Biochemist: A cysteine catches my eye on this target, a TetR-type HTH domain protein from Moraxellaceae. It sits in a helix near the end of the chain, with leucines close by, and a small designed protein is placed against it. Here are the two chains.

Target sequence: MTIKKRHVLETALFLFHQEGFSNVGVDRIIAESKIAKMTFYKNFPSKIQLIEACLREESLQIQAAIHEKLARCQTHEPLEKLKAIYNWHHALIHSEGFNGDLFHKAASTFLQQDSEVFAIIDQHKTWQFKLIKAQLLQLQIRQPDTLASLLVNLLDGMLCNAKHDLISSGGVDHDLWQLFEHCLIQQKISLSA

Starting binder: MKKVDYKKLMKKYAKEAKKVLKDEGITLDDLFNPKNPEEKKRYAAIRSKYSLAIFFLALKEML

Here is the predicted structure of the unmutated complex.
Amino acid sequence: MTIKKRHVLETALFLFHQEGFSNVGVDRIIAESKIAKMTFYKNFPSKIQLIEACLREESLQIQAAIHEKLARCQTHEPLEKLKAIYNWHHALIHSEGFNGDLFHKAASTFLQQDSEVFAIIDQHKTWQFKLIKAQLLQLQIRQPDTLASLLVNLLDGMLCNAKHDLISSGGVDHDLWQLFEHCLIQQKISLSA
Amino acid sequence: MKKVDYKKLMKKYAKEAKKVLKDEGITLDDLFNPKNPEEKKRYAAIRSKYSLAIFFLALKEML
Repeated sequence: MTIKKRHVLETALFLFHQEGFSNVGVDRIIAESKIAKMTFYKNFPSKIQLIEACLREESLQIQAAIHEKLARCQTHEPLEKLKAIYNWHHALIHSEGFNGDLFHKAASTFLQQDSEVFAIIDQHKTWQFKLIKAQLLQLQIRQPDTLASLLVNLLDGMLCNAKHDLISSGGVDHDLWQLFEHCLIQQKISLSA
Repeated sequence: MKKVDYKKLMKKYAKEAKKVLKDEGITLDDLFNPKNPEEKKRYAAIRSKYSLAIFFLALKEML
């Protein structure tokens, strides 16, 4: 990827996070990135292709951030890694300036359109599912696919509902990990004597 | 642990999830096991919108 293409991508990604996809036009992205209009369209033939590129980059940045957090685990036990994944999302939704999940915004705007948006979102969620399932398998959980899907669903819901129930719920979001952890303990395969 | 009445909270959100599933004509198992790309998109939207309710219903059924 060229320096100019990356600069446009990063500019667009920042603006989409701040204002959403509908409120940010190509002309504004061109102006903010200080790139010629012809050069922009050479790199991104349409707004939807730019959005798809932004979603792919967002996925890579999230993967890198989560893997960095996992690398800092003290024991590297599967339960510690699962808690680290949860804590990363919990910290994100409580960070100053959090304005909603970019994948959810894209799904709300574009999933009914003939585009690659669904495939990119699906690939990202598949990555999350596989990461979580690997830890559940090491814990010998009875229903690893179901619980992996449930945790991915919870994390996605935390990102989508951060401004409503989680903020106003009197600490329910702080305790959701404890409830999930309790379920894991109940689903653990007992060793037979 | 905080003095949140988790039993009452779980009942509230599980009831919401059951209503959503009934209105959509699907089971919780269907919701997590879409059969084709169209169901995959539809069920992902439902899971995202009602994630907390679905979480509590699933926990209630597993516990």

Structural biologist: That cysteine is C183. In the starting model, the binder's last helix reaches it with L59 and M62, and L63 just beyond the helix touches it too. Further along, binder K40 forms a salt bridge with the target's D122. Bear in mind that these structures are models, and that every verdict on stronger, weaker or unchanged binding is also computed, not measured.

Biochemist: The first step combines four substitutions: R to I at position 47, L to R at position 52, F to Y at position 55 and L to Q at position 59. Does this bring about stronger predicted binding than the baseline's?

Structural biologist: No, predicted binding weakens greatly, and the baseline stays. F55 had packed against the target's L150, L154, L176 and F180, and L59 against L179 and C183, while R47 and L52 made only slight contacts. The variant has no reliable placement on the target. Putting polar groups among greasy residues may be the cause, but the four changes can't be separated.

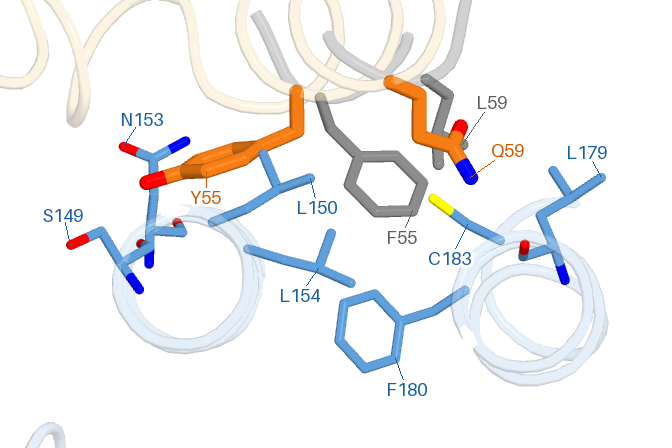
Close-up of F to Y at position 55 and L to Q at position 59, the variant laid onto the earlier design's pose, with old side chains gray, new ones orange and target residues blue, including L150, L179 and C183. Each close-up shows one of several predicted models, with close polar atoms joined by dashes; the text follows the consensus of the predictions, so the two can differ.

Biochemist: Next, helix 3 takes K to A at positions 40 and 41, R to L at position 47 and S to K at position 48. If these were made, would you expect a stronger or a weaker binder?

Structural biologist: Weaker, by a plain margin in the predictions, so the baseline is kept. K40 loses its salt bridge with target D122, and K41 its packing on F118. L47 still only brushes N153. K48 gives up a hydrogen bond to H104, but packs on C160 and bonds to N161 through its backbone. The lost charge pairing may matter, though no single substitution can be blamed.

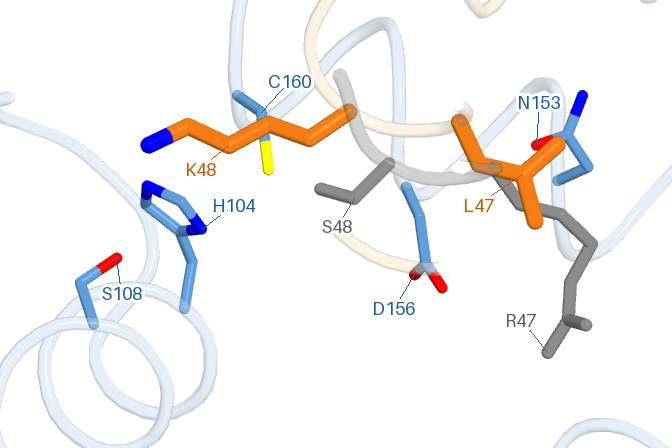
Close-up of S to K at position 48 and R to L at position 47, with target residues H104, N153, D156 and C160 among those drawn.

Biochemist: My supervisor wants this one checked: is the version with K to E at position 2 predicted to be the better binder?

Structural biologist: No, they're on par, and the baseline stands. Position 2 lies in the loop before helix 1, and neither side chain has a lasting contact with the target. That probably explains why even a reversed charge changes so little.

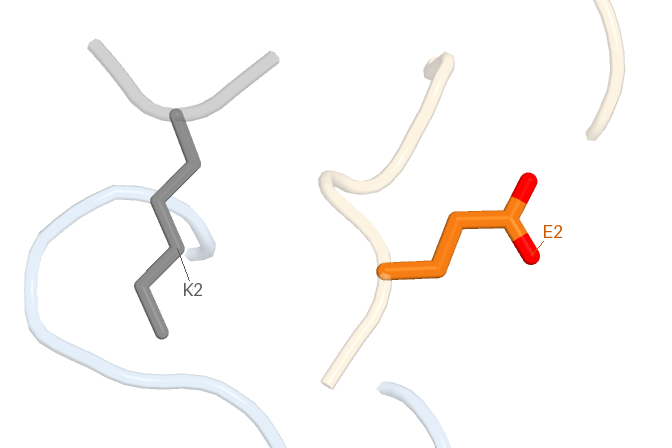
Close-up of K to E at position 2, the old binder laid onto the new pose, with no target residue close enough to be drawn.

Biochemist: Does M to L at position 1 give stronger predicted binding than the baseline?

Structural biologist: No, it matches the baseline, which carries on. M1 has no steady partner, and L1 just grazes the target's Q178. One greasy side chain replaces another at the edge of the interface, so a small effect is plausible.

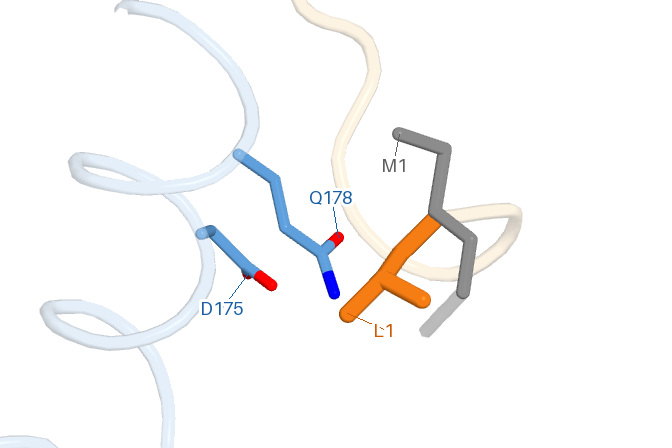
Close-up of M to L at position 1, with target residues D175 and Q178.

Biochemist: Now a pair: K to W at position 2 and S to N at position 51, the latter in helix 4. Stronger or weaker, by prediction?

Structural biologist: Neither; it is comparable, and the baseline is unchanged. W2 now packs on target Q178 and L179. N51 keeps the hydrogen bond that S51 made to N161, packs on D156 and G157, and adds a backbone bond to N153. Meanwhile F55 loses L176 and F180. The gains and losses may offset each other.

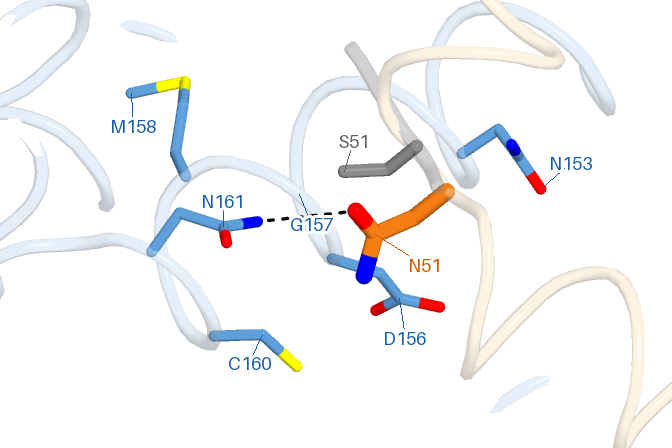
Close-up of S to N at position 51, with target residues N153, D156, G157 and N161 among those drawn.

Biochemist: Back to the loop, with K to T at position 2. Is that predicted to be a better binder?

Structural biologist: No, the two are level, and the baseline remains. Neither K2 nor T2 holds a target contact. Y6 in helix 1 loses its hydrogen bond to the target's D175, yet the prediction barely moves, which suggests that this bond contributes little.

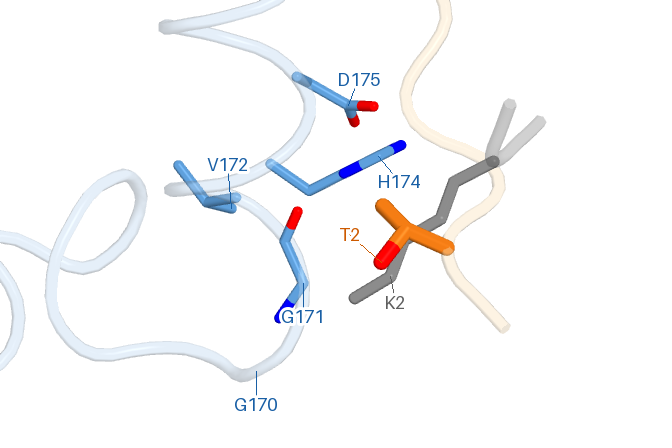
Close-up of K to T at position 2, with target residues V172, H174 and D175 among those drawn.

Biochemist: Does I to D at position 54, in helix 4, bring about stronger predicted binding?

Structural biologist: No, it is much weaker, and the baseline holds. This is a lone substitution, so the effect belongs to it. I54 only grazed target N153, yet with D54 the model finds no dependable placement. The old contact doesn't explain so large a drop; a negative charge on a mostly greasy helix face may be poorly tolerated.

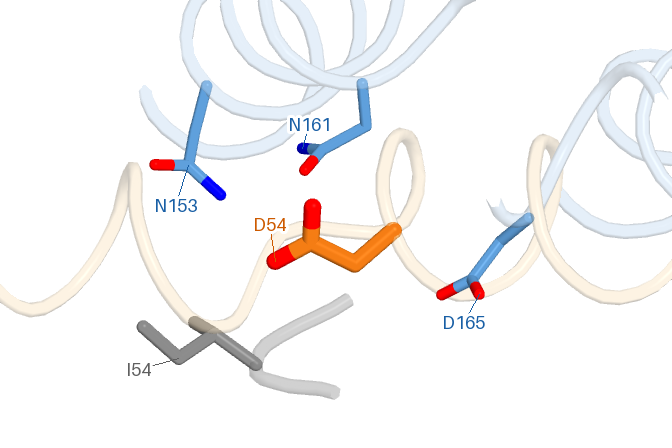
Close-up of I to D at position 54, the variant laid onto the earlier design's pose, with target residues N153, N161 and D165.

Biochemist: Suppose K to I at position 40 and F to I at position 55 were made together. Stronger or weaker?

Structural biologist: Much weaker, according to the predictions, so the baseline is retained. K40 had its salt bridge to the target's D122, and F55 its packing on L150, L154, L176 and F180. No trustworthy placement survives. Losing a charge partner and an aromatic ring could each hurt, and this step doesn't tell them apart.

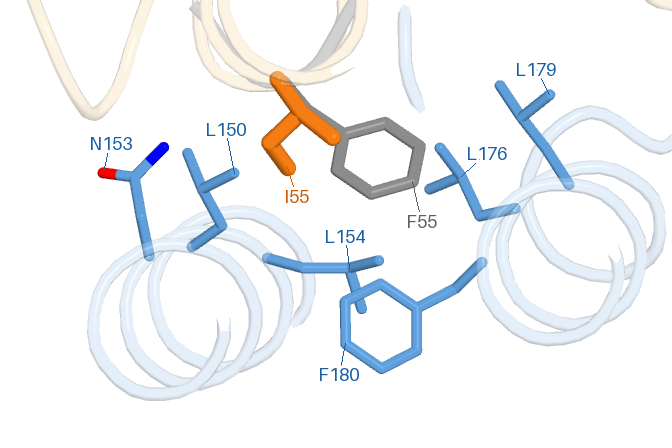
Close-up of F to I at position 55, with target residues L150, L154, L176 and F180 among those drawn.

Biochemist: Here is another pair: S to M at position 48 and L to M at position 52. My supervisor asks whether this is the better binder.

Structural biologist: Yes, by a large predicted margin, and it becomes the baseline. S48 had a hydrogen bond to target H104; M48 packs on H104, A107 and I121. L52 barely met L176, whereas M52 packs on L154 and G157. The larger greasy contact probably outweighs the lost hydrogen bond, though the two methionines share the credit.

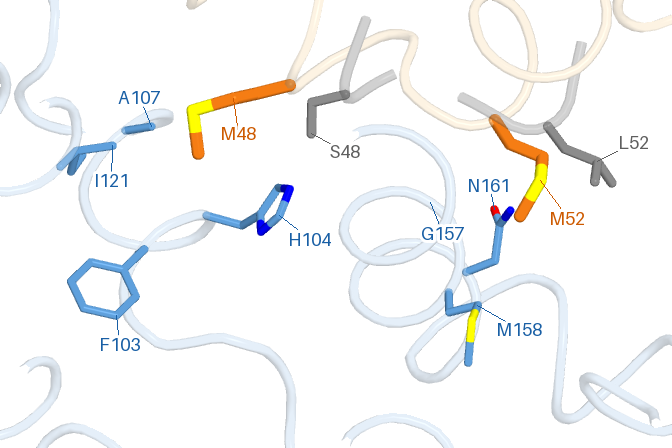
Close-up of S to M at position 48 and L to M at position 52, with target residues H104, A107, I121 and G157 among those drawn.

Biochemist: On that new baseline, does R to Q at position 47 give stronger predicted binding?

Structural biologist: Yes, plainly stronger, and Q47 is carried forward. R47 had a hydrogen bond to the target's N153, and Q47 has one as well. Nearby, M48 gains F103, while A44 loses F118. A neutral polar side chain may suit N153 better than a charged one, but the contacts alone don't settle it.

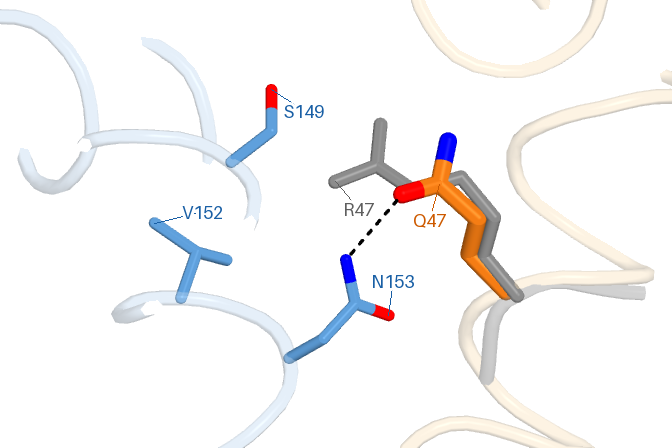
Close-up of R to Q at position 47, with target residues S149, V152 and N153.

Biochemist: Four at once now: F to L at position 32, A to M at position 44, S to P at position 51 and A to I at position 58. Stronger or weaker?

Structural biologist: Stronger, by a plain predicted margin, and all four join the baseline. M44 packs on target L111, F118, I121, D122 and K125, where A44 only touched F118. I58 packs on S149 and L150. P51 gives up a hydrogen bond to the backbone of G157 but packs on D156, G157 and C160. L32 loses most of F32's contact. Added greasy surface may account for the gain, though the shares are unknown.

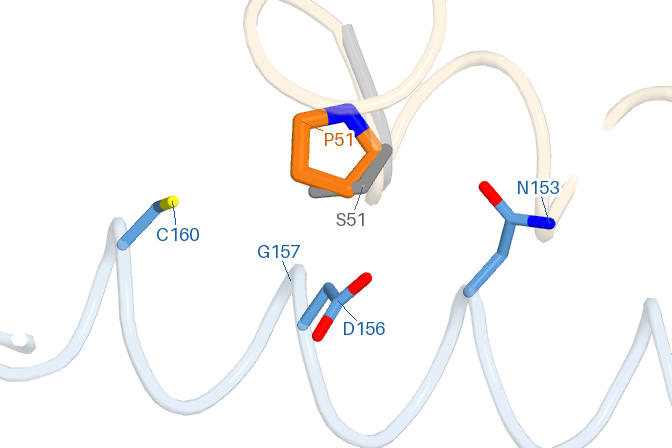
Close-up of S to P at position 51, with target residues N153, D156, G157 and C160.

Biochemist: Is the version with L to V at position 63, in the end loop, predicted to be the better binder?

Structural biologist: No, it's a match, and the baseline stays. L63 packs on target C183, which the smaller V63 only brushes. This contact at the chain's end seems to carry little weight.

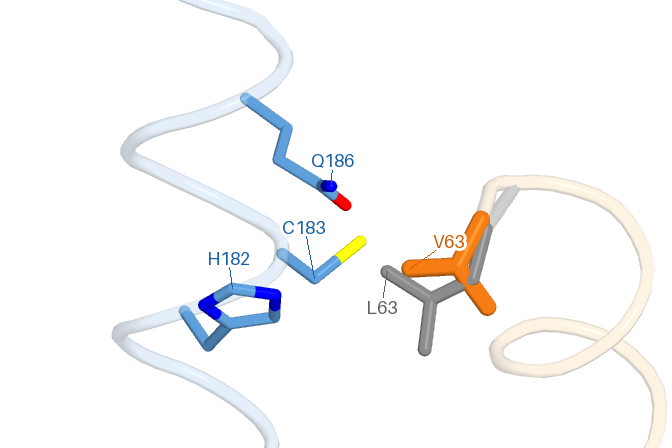
Close-up of L to V at position 63, with target residues H182, C183 and Q186.

Biochemist: And Y to L at position 6, in helix 1: does predicted binding get stronger?

Structural biologist: No, it is equivalent, so Y6 remains in the baseline. Both side chains pack on the target's L179. The site apparently asks for a greasy surface here, without needing the tyrosine's ring or hydroxyl.

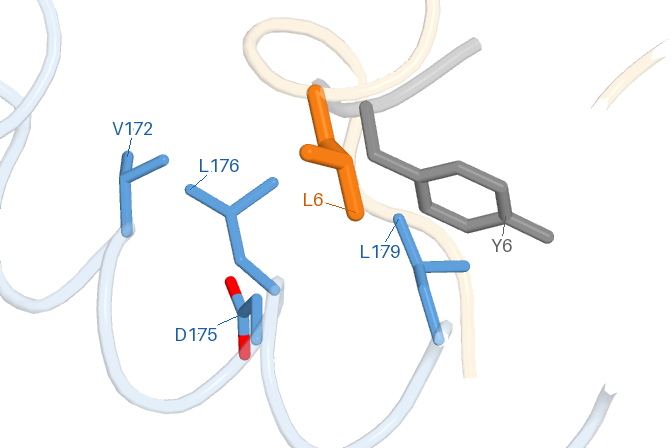
Close-up of Y to L at position 6, with target residues V172, D175, L176 and L179.

Biochemist: If position 63 went from L to M instead, would you expect a stronger or weaker binder?

Structural biologist: Neither; the prediction is about even, and the baseline is kept. M63 trades packing on target C183 for a faint touch on Q186, and Y13 loses L166. As with valine, the loss at C183 seems to cost little.

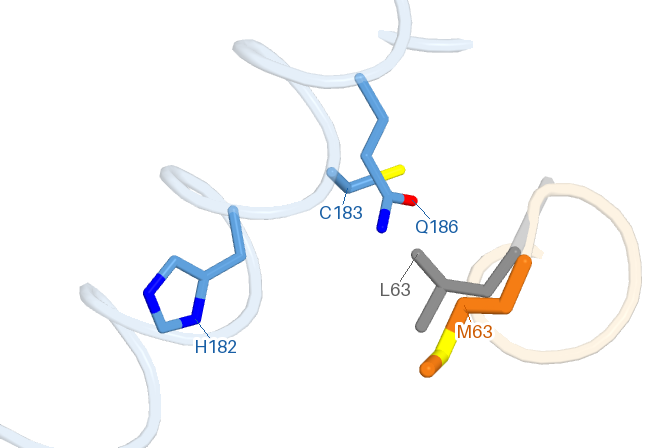
Close-up of L to M at position 63, with target residues H182, C183 and Q186.

Biochemist: This step has L to I at position 9, Y to H at position 13, M to L at position 44 and I to S at position 54. Is it the better binder?

Structural biologist: No, it's predicted to be far poorer, and the baseline stands. I9 shifts from target L166 to V172, and H13 loses L166 altogether. L44 keeps L111, F118 and I121 but not D122 or K125. S54 still packs on N153. Reduced greasy contact is a likely factor, but the blame can't be divided.

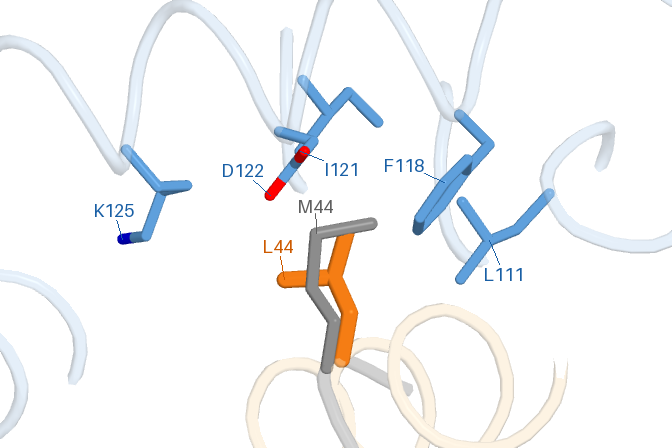
Close-up of M to L at position 44, with target residues L111, F118, I121, D122 and K125.

Biochemist: Next come M to S at position 48, P to G at position 51, M to L at position 52 and I to A at position 58. Does predicted binding improve?

Structural biologist: No, it weakens greatly, and the baseline is untouched. M48 had packed on target F103, H104, A107, I121 and K125; S48 barely reaches H104 and C160. G51 and A58 keep only faint contacts, while L52 still packs on G157 and swaps L166 for I167. Three side chains shrink together, so lost packing is a fair inference, without singling one out.

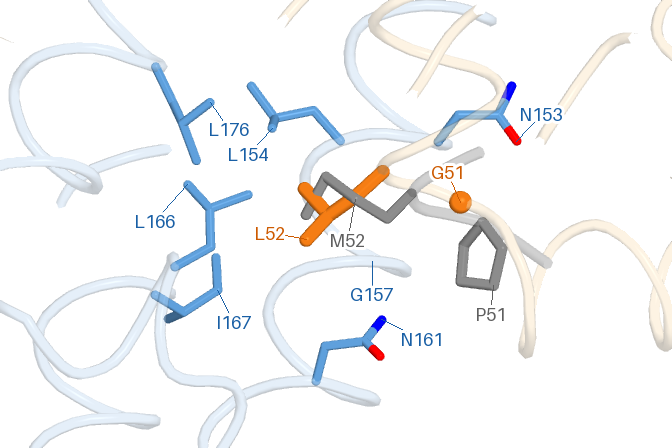
Close-up of M to L at position 52 and P to G at position 51, with target residues N153, G157, L166 and I167 among those drawn.

Biochemist: With L to F at position 59, in helix 4, would the binder be stronger or weaker?

Structural biologist: About the same, by prediction, and L59 stays in the baseline. F59 keeps the target's L179 and C183 but loses L150. Both side chains are greasy, which probably explains the tolerance.

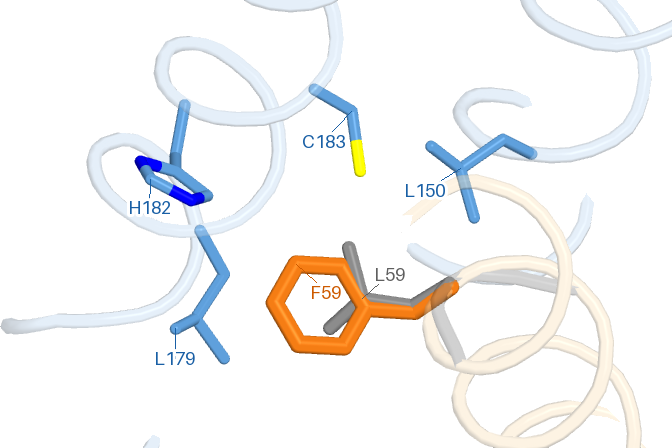
Close-up of L to F at position 59, with target residues L150, L179, H182 and C183.

Biochemist: Then M to L at position 62, near the end of that helix. Is this version the better binder?

Structural biologist: No, the two are on par in the predictions, and the baseline keeps M62. L62 still packs on target T146, L147 and C183, but loses Q143 and Q187. The greasy core of the contact survives, which may be enough.

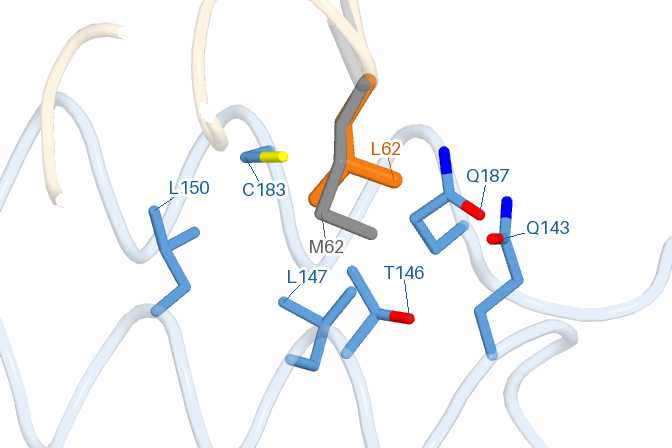
Close-up of M to L at position 62, with target residues Q143, T146, L147, C183 and Q187 among those drawn.

Biochemist: So which design is the best overall?

Structural biologist: The one from the step that brought in L32, M44, P51 and I58, on top of M48, M52 and Q47. It is predicted to bind far more strongly than the start, with a confidently modelled interface.

Final binder: MKKVDYKKLMKKYAKEAKKVLKDEGITLDDLLNPKNPEEKKRYMAIQMKYPMAIFFLILKEML

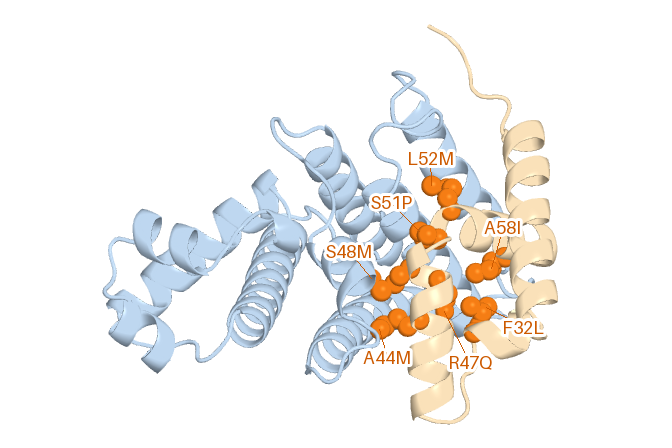
The whole final complex, target pale blue and binder pale orange, with the side chains that differ from the start as orange spheres.

Biochemist: What does this target want from a binder, then?

Structural biologist: The predictions favor greasy side chains along helices 3 and 4. Methionine at 44 and 48 fills the area around the target's F118, I121 and H104, and methionine at 52 lies against G157 and L166. Isoleucine at 58 meets S149 and L150, and proline at 51 sits by D156, G157 and C160. These all arrived in groups, so their individual worth is uncertain.

F55 is best left alone: tyrosine and isoleucine both appeared in much weaker designs, though never by themselves. Positions 59 and 62 need greasy side chains near C183, but their exact shape looks flexible.

Polar contacts count in a few places. Keep lysine at 40 for D122, since both designs without it were weaker, again alongside other changes. At 47, glutamine facing N153 is favored over arginine, and that comparison is a clean one.

Above all, avoid a negative charge at 54, the clearest single warning here. Be wary, too, of polar or shrunken side chains within the greasy stretch. Positions 1, 2, 6 and 63 tolerate the changes tried, so they offer little leverage.